The starting design was an antibody Fv modelled against a MerR family transcriptional regulator from Nitrospirota. It sat on a largely helical face, with the heavy chain (HC) making most contacts and the light chain (LC) lining the edge. All structures and outcomes described here were computed, and none was checked by experiment.

Target sequence: MEDSIPKQLGPKEICGLLNLSHRQLDYWVLIGVVRPILEPHGKKVFKRFTDDDFYFLKEVKALTDEGFLVSKAAQKVRESWSKRIRQNGQEESAK

Starting design: VH: QVQLVQSGAEVKKPGSSVKVSCKASGYDFNRGGTNWVRQAPGQGLEWMGRVSAFLGTADYAEKFKKRVTITADKSTSTAYMELSSLRSEDTAVYYCARALLPRSPFAYWGQGTLVTVSS VL: EIVLTQSPDFQSVTPKEKVTITCSANSALEEVYWYQQKPDQSPKLWVHGTSNLISGVPSRFSGSGSGTDFTLTINSLEAEDAATYYCHHEKNGRHTFGGGTKVEIK

The two are predicted to dock like this:
Amino acid sequence: MEDSIPKQLGPKEICGLLNLSHRQLDYWVLIGVVRPILEPHGKKVFKRFTDDDFYFLKEVKALTDEGFLVSKAAQKVRESWSKRIRQNGQEESAK
Amino acid sequence: QVQLVQSGAEVKKPGSSVKVSCKASGYDFNRGGTNWVRQAPGQGLEWMGRVSAFLGTADYAEKFKKRVTITADKSTSTAYMELSSLRSEDTAVYYCARALLPRSPFAYWGQGTLVTVSS
Amino acid sequence: EIVLTQSPDFQSVTPKEKVTITCSANSALEEVYWYQQKPDQSPKLWVHGTSNLISGVPSRFSGSGSGTDFTLTINSLEAEDAATYYCHHEKNGRHTFGGGTKVEIK
Repeated sequence: MEDSIPKQLGPKEICGLLNLSHRQLDYWVLIGVVRPILEPHGKKVFKRFTDDDFYFLKEVKALTDEGFLVSKAAQKVRESWSKRIRQNGQEESAK
Repeated sequence: QVQLVQSGAEVKKPGSSVKVSCKASGYDFNRGGTNWVRQAPGQGLEWMGRVSAFLGTADYAEKFKKRVTITADKSTSTAYMELSSLRSEDTAVYYCARALLPRSPFAYWGQGTLVTVSS
Repeated sequence: EIVLTQSPDFQSVTPKEKVTITCSANSALEEVYWYQQKPDQSPKLWVHGTSNLISGVPSRFSGSGSGTDFTLTINSLEAEDAATYYCHHEKNGRHTFGGGTKVEIK
């Protein structure tokens, strides 16, 4: 199996990899679930997603497939990741 | 346990290039990018760029874009930063760093690699 | 394009006194991160999401702020808190650090 991962992640690649419609992705960008990198080319602005965005959206998609509304799904994913960041070091004793 | 282990200190002449390595372990190398941050003696932190092992692509700070190449080798879980046309003001400690999660701060840092550029 | 200006550059503070470090941005930010760095060491993530202390960070530290103005506070300075502190922000795939604030024990 050859590696089919694209060199760049535009809206088309994200939609294909995550089985999202363009309307879903546009809505998720609009409501702030994800903030793509904006690359101007003349008067047009192209959206580019990072690998971090891909993994975040993958988790959000999994929760929406389970029936969560996207805003709730995104909240849950962010809370989960925030807790992992807070747990990065050893937990200090409560005093 | 996530670790980022960098190559050793280097002394370079002006006009030459340096390539610093950063070997990752304890984490899925394809998940999240490897960032490079430098710090000149007595100075602050300066982001240079980022490479995605997953995508095989890099993003660069505008200041460094013409002189830096940042790459990743999936087979060895190692990121590289190569800075060319070295000048004395490039003398700095070079760090690799990783965010664990997207849109998150750099939770893991390498030990730093001192690069000294002197004539 | 985002510029983070830290103030002050340097503070020498009597033990047990309050330390206030500010990070001001040239445009509104969603959040900032803070790092502590001691001499000859890598930076350590200290605060994320503006106000969330990393595990192991003493409760005498607190982070706050919104919009363009963010603060890291040490309510009662201890000897081990002497270090340089940096704020950090990411926008549009680019990362910016403040210039740093060096805190010393007087």

Numbering runs sequentially along each chain; binder residues are marked HC or LC, and unmarked residues belong to the target. CDR-H2 lay around Asp51, while CDR-H3 reached Asp52, Phe56, Trp81 and Ile85. Each candidate was compared with the template, the best design up to that point.

The first candidate had alanine in place of HC Phe54, which touched Ile5, Asp51, Phe54 and Tyr55, and methionine in place of HC Leu101, which touched Trp81 and Ile85. Predicted affinity decreased. Methionine kept both partners, whereas alanine only grazed Tyr55, though neither substitution was tested alone.

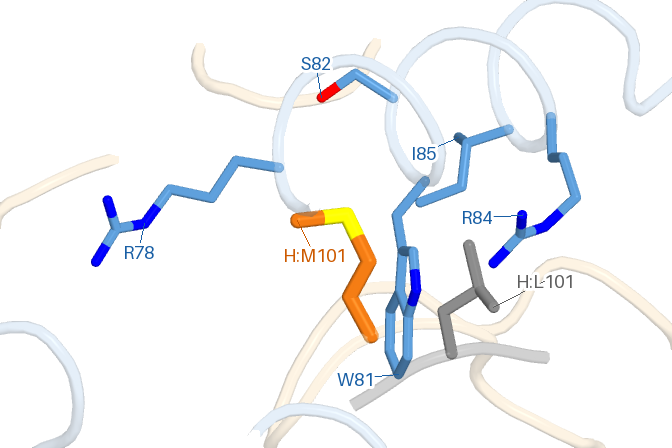
Methionine in place of HC Leu101 near Trp81, Arg84 and Ile85, with the old side chain gray, the new one orange and target residues blue. The close-ups each come from a single predicted structure, whose polar contacts are dashed; the text counts only contacts that most of the models share.

Phenylalanine was tried in place of HC Arg103, which formed a salt bridge with Asp53 and a hydrogen bond to the Arg35 backbone. This candidate was predicted to bind more tightly and became the template. The pose shifted, the ring settled against Asp52, Asp53, Phe56 and Trp81, and its backbone hydrogen-bonded to Asp52. Burial beside two aromatic residues probably outweighed the lost polar contacts.

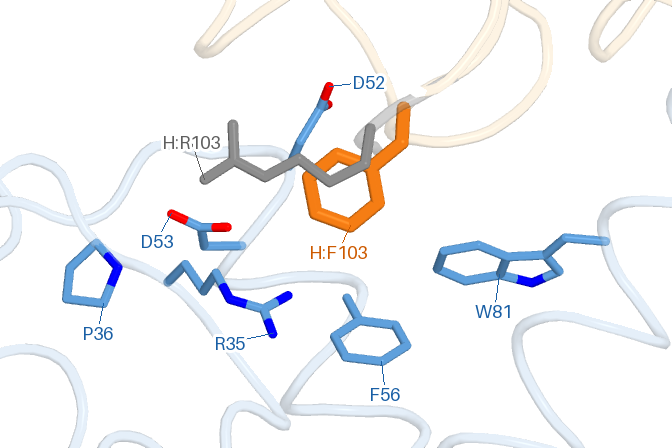
Phenylalanine in place of HC Arg103, with Arg35, Asp52, Asp53, Phe56 and Trp81.

Threonine in place of HC Ala58, which had no stable target contact, was inferior by the score. The threonine merely brushed Pro6 and Lys7, and the contacts did not explain the decline.

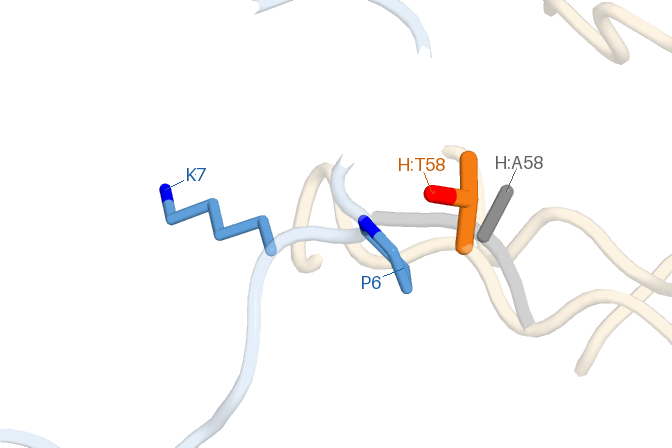
Threonine in place of HC Ala58 near Pro6 and Lys7, with the old binder overlaid on the new pose.

Serine in place of HC Phe103, the ring beside Phe56 and Trp81, was expected to hurt binding. The pose moved and serine made only glancing contact with Arg35, apparently too small and polar to cover the aromatic patch.

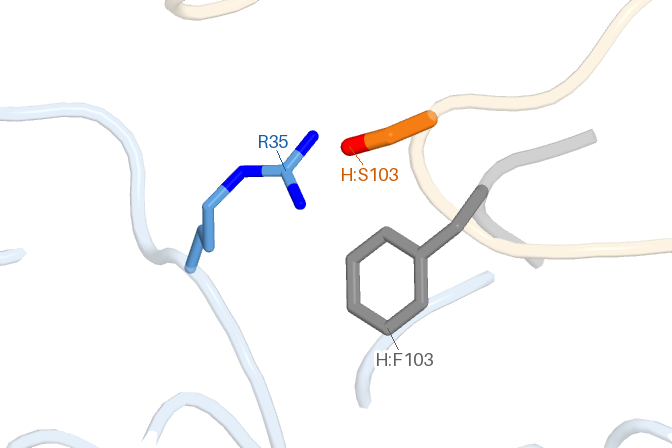
Serine in place of HC Phe103 near Arg35, with the old binder overlaid on the new pose.

One candidate combined glutamate in place of HC Leu55, which rested on Leu9 and Asp51, with valine in place of LC Leu53, which grazed Arg86. It was predicted to bind more weakly. In a shifted pose, glutamate made only loose contacts and valine no lasting ones. A carboxylate may be a poor fit between a leucine and an aspartate, but the two effects could not be separated.

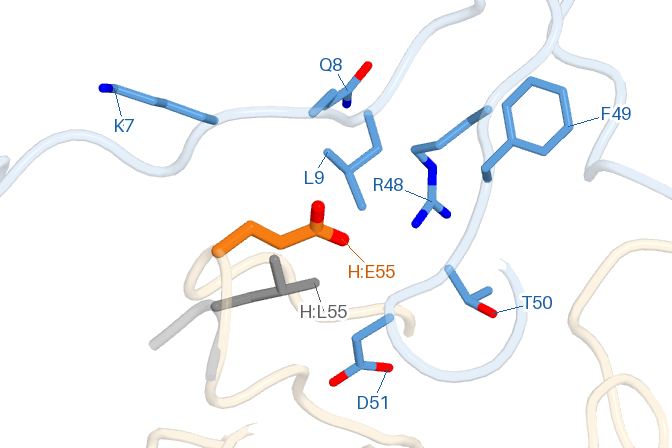
Glutamate in place of HC Leu55, with Lys7, Leu9, Arg48 and Asp51.

Lysine in place of HC Arg31, which touched Tyr55 and paired with Glu59, was combined with aspartate in place of HC Gly32, which had no stable contact. Predicted affinity decreased sharply. The complex could not be modelled reliably, leaving the responsible substitution uncertain.

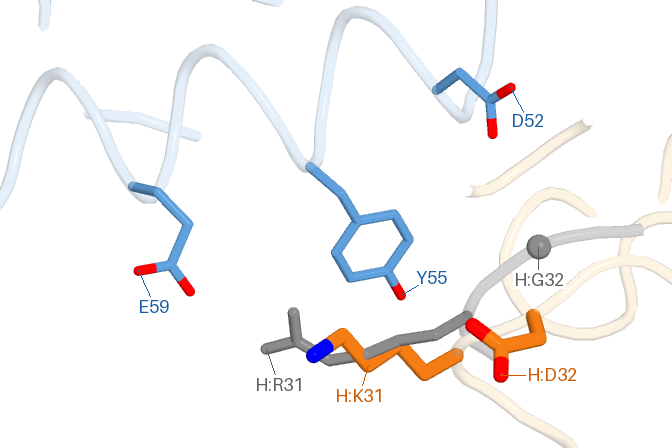
Lysine and aspartate in place of HC Arg31 and HC Gly32, overlaid on the earlier pose near Asp52, Tyr55 and Glu59.

Leucine was placed at LC Ser55, whose backbone hydrogen-bonded to that of Arg86. Predicted affinity was essentially unchanged, and serine was retained. The bond, which needs no particular side chain, survived; leucine added contact with Gln90, while HC Leu100 lost Gly89.

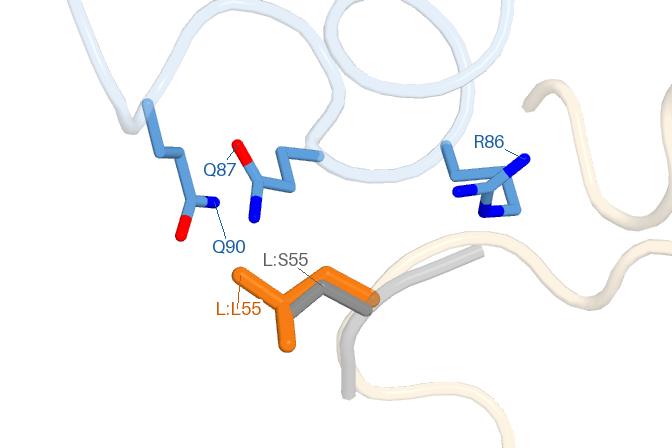
Leucine in place of LC Ser55, with Arg86, Gln87 and Gln90.

Methionine in place of HC Arg50, the salt-bridge partner of Asp51, was paired with asparagine in place of HC Thr57, which lay against Lys7. The pair was far inferior by the score, and no dependable pose emerged. Removing the countercharge to Asp51 was a plausible cause, although it was not isolated.

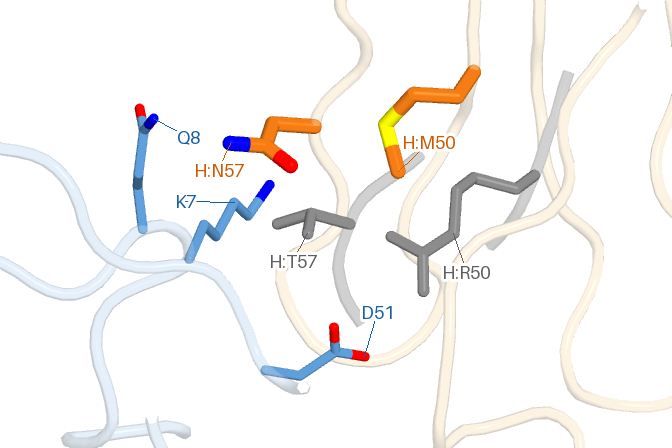
Methionine and asparagine in place of HC Arg50 and HC Thr57, with Lys7, Gln8 and Asp51.

Glutamate was introduced alone in place of HC Gly32, which lacked a stable target contact. This candidate was predicted to bind much more weakly, and its placement was uncertain. As with the earlier aspartate, an acid here may have crowded the interface or been repelled by Asp51 and Asp52.

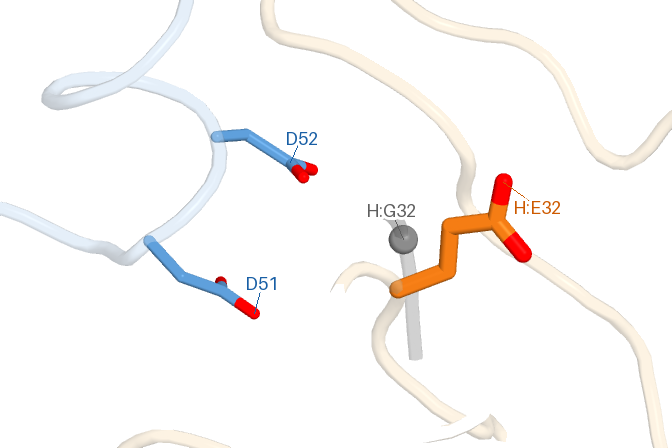
Glutamate in place of HC Gly32, near Asp51 and Asp52.

Another candidate had arginine in place of HC Pro102, which touched Asp52 and Trp81, and asparagine in place of HC Phe103, which also covered Asp53 and Phe56. Together they were expected to hurt binding. The pose changed and arginine paired with Asp53, but neither new residue held Trp81. The salt bridge apparently did not make up for the pair's lost packing.

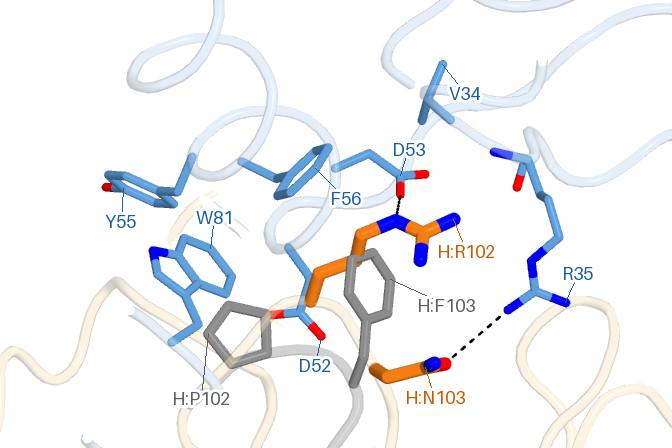
Arginine and asparagine in place of HC Pro102 and HC Phe103, with Asp52, Asp53, Phe56 and Trp81.

Threonine in place of LC Ser55, the backbone partner of Arg86, scored about level with the template and was not adopted. It kept that bond and added another to the same backbone, while HC Leu100 again lost Gly89. This peripheral position seemed tolerant of different side chains.

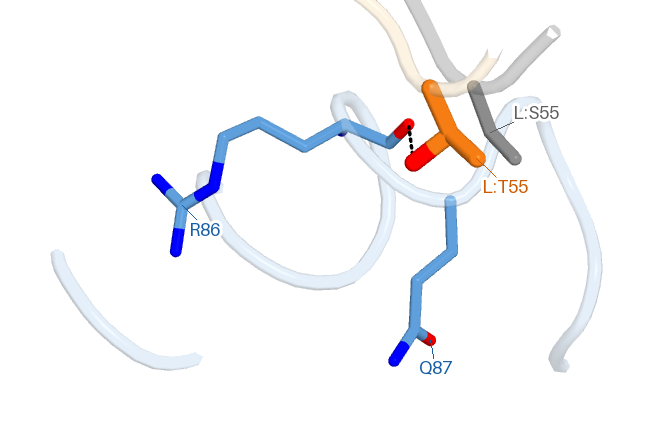
Threonine in place of LC Ser55, with Arg86 and Gln87.

Lysine was tried in place of HC Ala99, which made no lasting target contact. Predicted affinity increased, and the lysine was carried forward in the template. It formed a salt bridge with Asp52, probably supplying a useful countercharge to an aspartate that had lost its pairing with HC Arg50 and lay near LC Glu90.

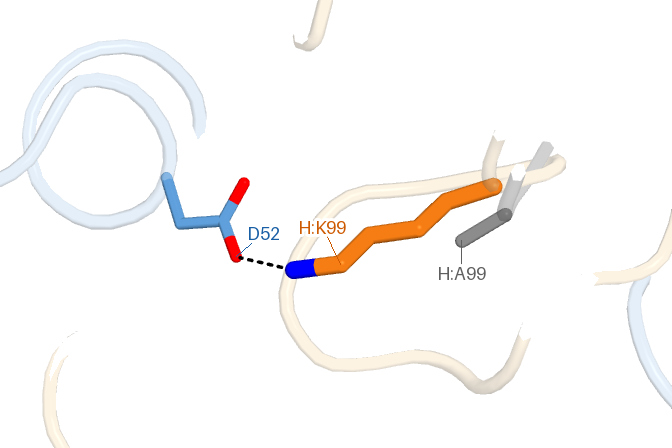
Lysine in place of HC Ala99, with Asp52.

Alanine in place of HC Phe103, then touching Asp52, Asp53 and Phe56, was inferior by the score. It held no stable target contact. Like the serine result, this suggested that the position needed a large hydrophobic side chain.

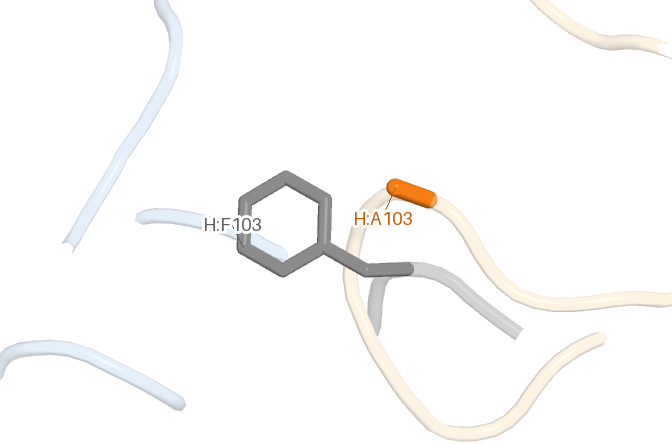
Alanine in place of HC Phe103, with the old binder overlaid on the new pose and no target residue close enough to draw.

Glutamate in place of HC Arg31, which touched Tyr55 and lay near Arg84, was combined with arginine in place of HC Leu55, which touched Leu9. Predicted affinity decreased steeply. The new residues formed salt bridges with Lys58 and Asp51, respectively, but the glutamate also approached Glu59. In the shifted pose, HC Arg50 lost Asp51 and HC Phe103 lost its bond to Asp52, so the new pairings may have come at the expense of better ones.

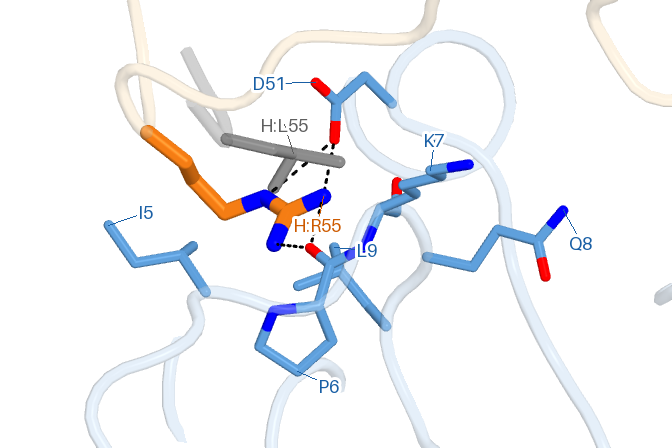
Arginine in place of HC Leu55, with Pro6, Leu9 and Asp51.

Aspartate in place of HC Phe54, which lay against Asp51, Phe54 and Tyr55, made little difference to predicted affinity and was not kept. It hydrogen-bonded to Tyr55 in an altered pose, while HC Leu55 moved onto Phe54 and Tyr55. That neighbor may have compensated for the missing ring.

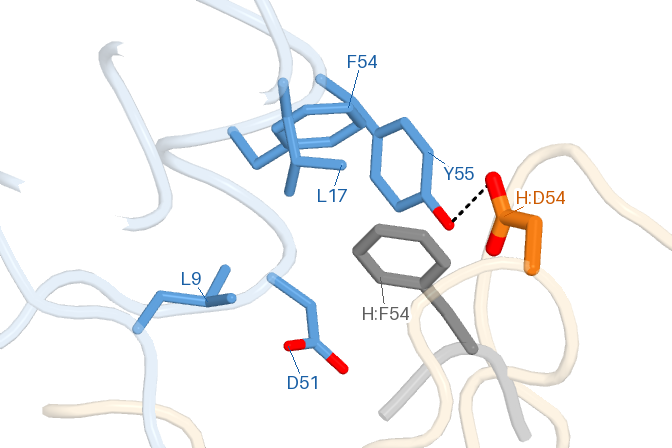
Aspartate in place of HC Phe54, with Asp51, Phe54 and Tyr55.

Tyrosine in place of HC Arg31, which touched Tyr55 near the like-charged Arg84, was paired with aspartate in place of HC Ser52, which hydrogen-bonded to Asp51. This candidate was superior by the score and became the template. As the pose shifted, both new residues contacted Tyr55; the tyrosine hydrogen-bonded to Glu59, and the aspartate and HC Gly32 backbone to Tyr55. These contacts, with relief of repulsion from Arg84, probably outweighed placing an acid near Asp51, though neither substitution could be credited alone.

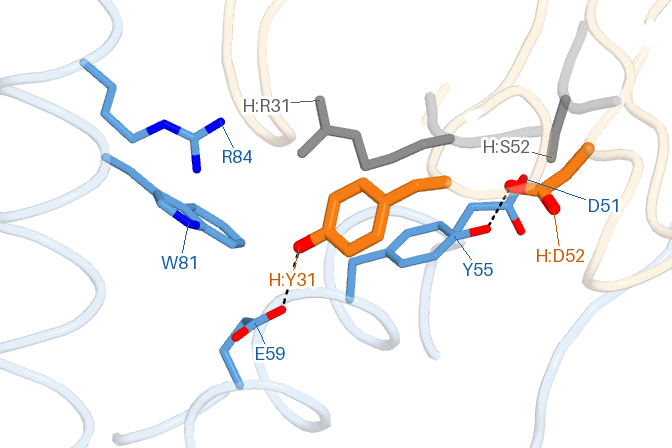
Tyrosine and aspartate in place of HC Arg31 and HC Ser52, with Asp51, Tyr55, Glu59 and Arg84.

Methionine in place of HC Leu100, which touched Asn88, left predicted affinity about the same, and leucine stayed. Methionine also reached Ile85 and Gly89, but the wider contact brought no evident gain.

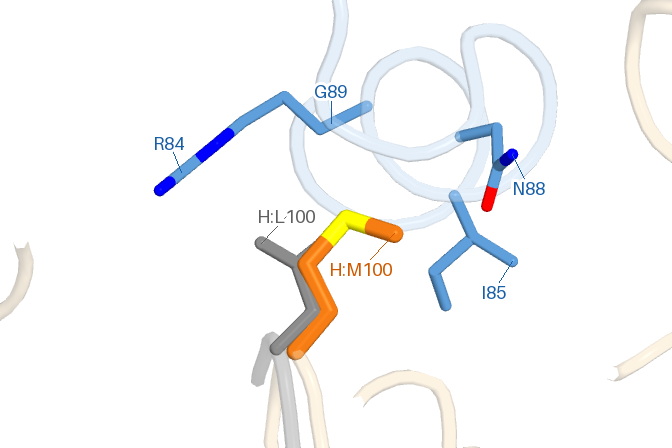
Methionine in place of HC Leu100, with Ile85, Asn88 and Gly89.

The best design therefore carried HC Tyr31, HC Asp52, HC Lys99 and HC Phe103. It was predicted to bind far more tightly than the starting design, with a confidently modelled interface.

Final design: VH: QVQLVQSGAEVKKPGSSVKVSCKASGYDFNYGGTNWVRQAPGQGLEWMGRVDAFLGTADYAEKFKKRVTITADKSTSTAYMELSSLRSEDTAVYYCARKLLPFSPFAYWGQGTLVTVSS VL: EIVLTQSPDFQSVTPKEKVTITCSANSALEEVYWYQQKPDQSPKLWVHGTSNLISGVPSRFSGSGSGTDFTLTINSLEAEDAATYYCHHEKNGRHTFGGGTKVEIK

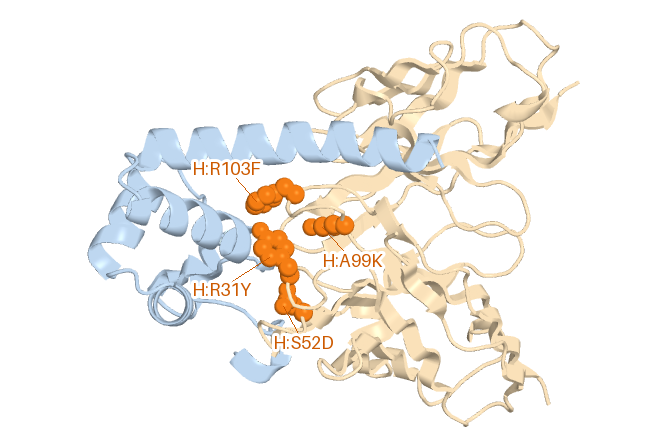
The final complex, with the target pale blue, the binder pale orange and side chains that differ from the start shown as orange spheres.

For this target, the predictions favored an aromatic ring at HC 103 against Phe56 and Trp81, with HC Leu101 and HC Pro102 extending the nonpolar contact over Trp81 and Ile85. They favored positive partners for the two central aspartates, HC Arg50 for Asp51 and HC Lys99 for Asp52, although only the lysine was tested alone. Around Tyr55, they favored HC Tyr31 and HC Asp52 as a pair, with glycine at HC 32 and leucine at HC 55. HC 54, HC 100 and LC 55 showed some latitude. The predictions argued against small or polar residues at HC 103, acids at HC 32 and, less certainly, charges at HC 55, and against new salt bridges that displace established contacts.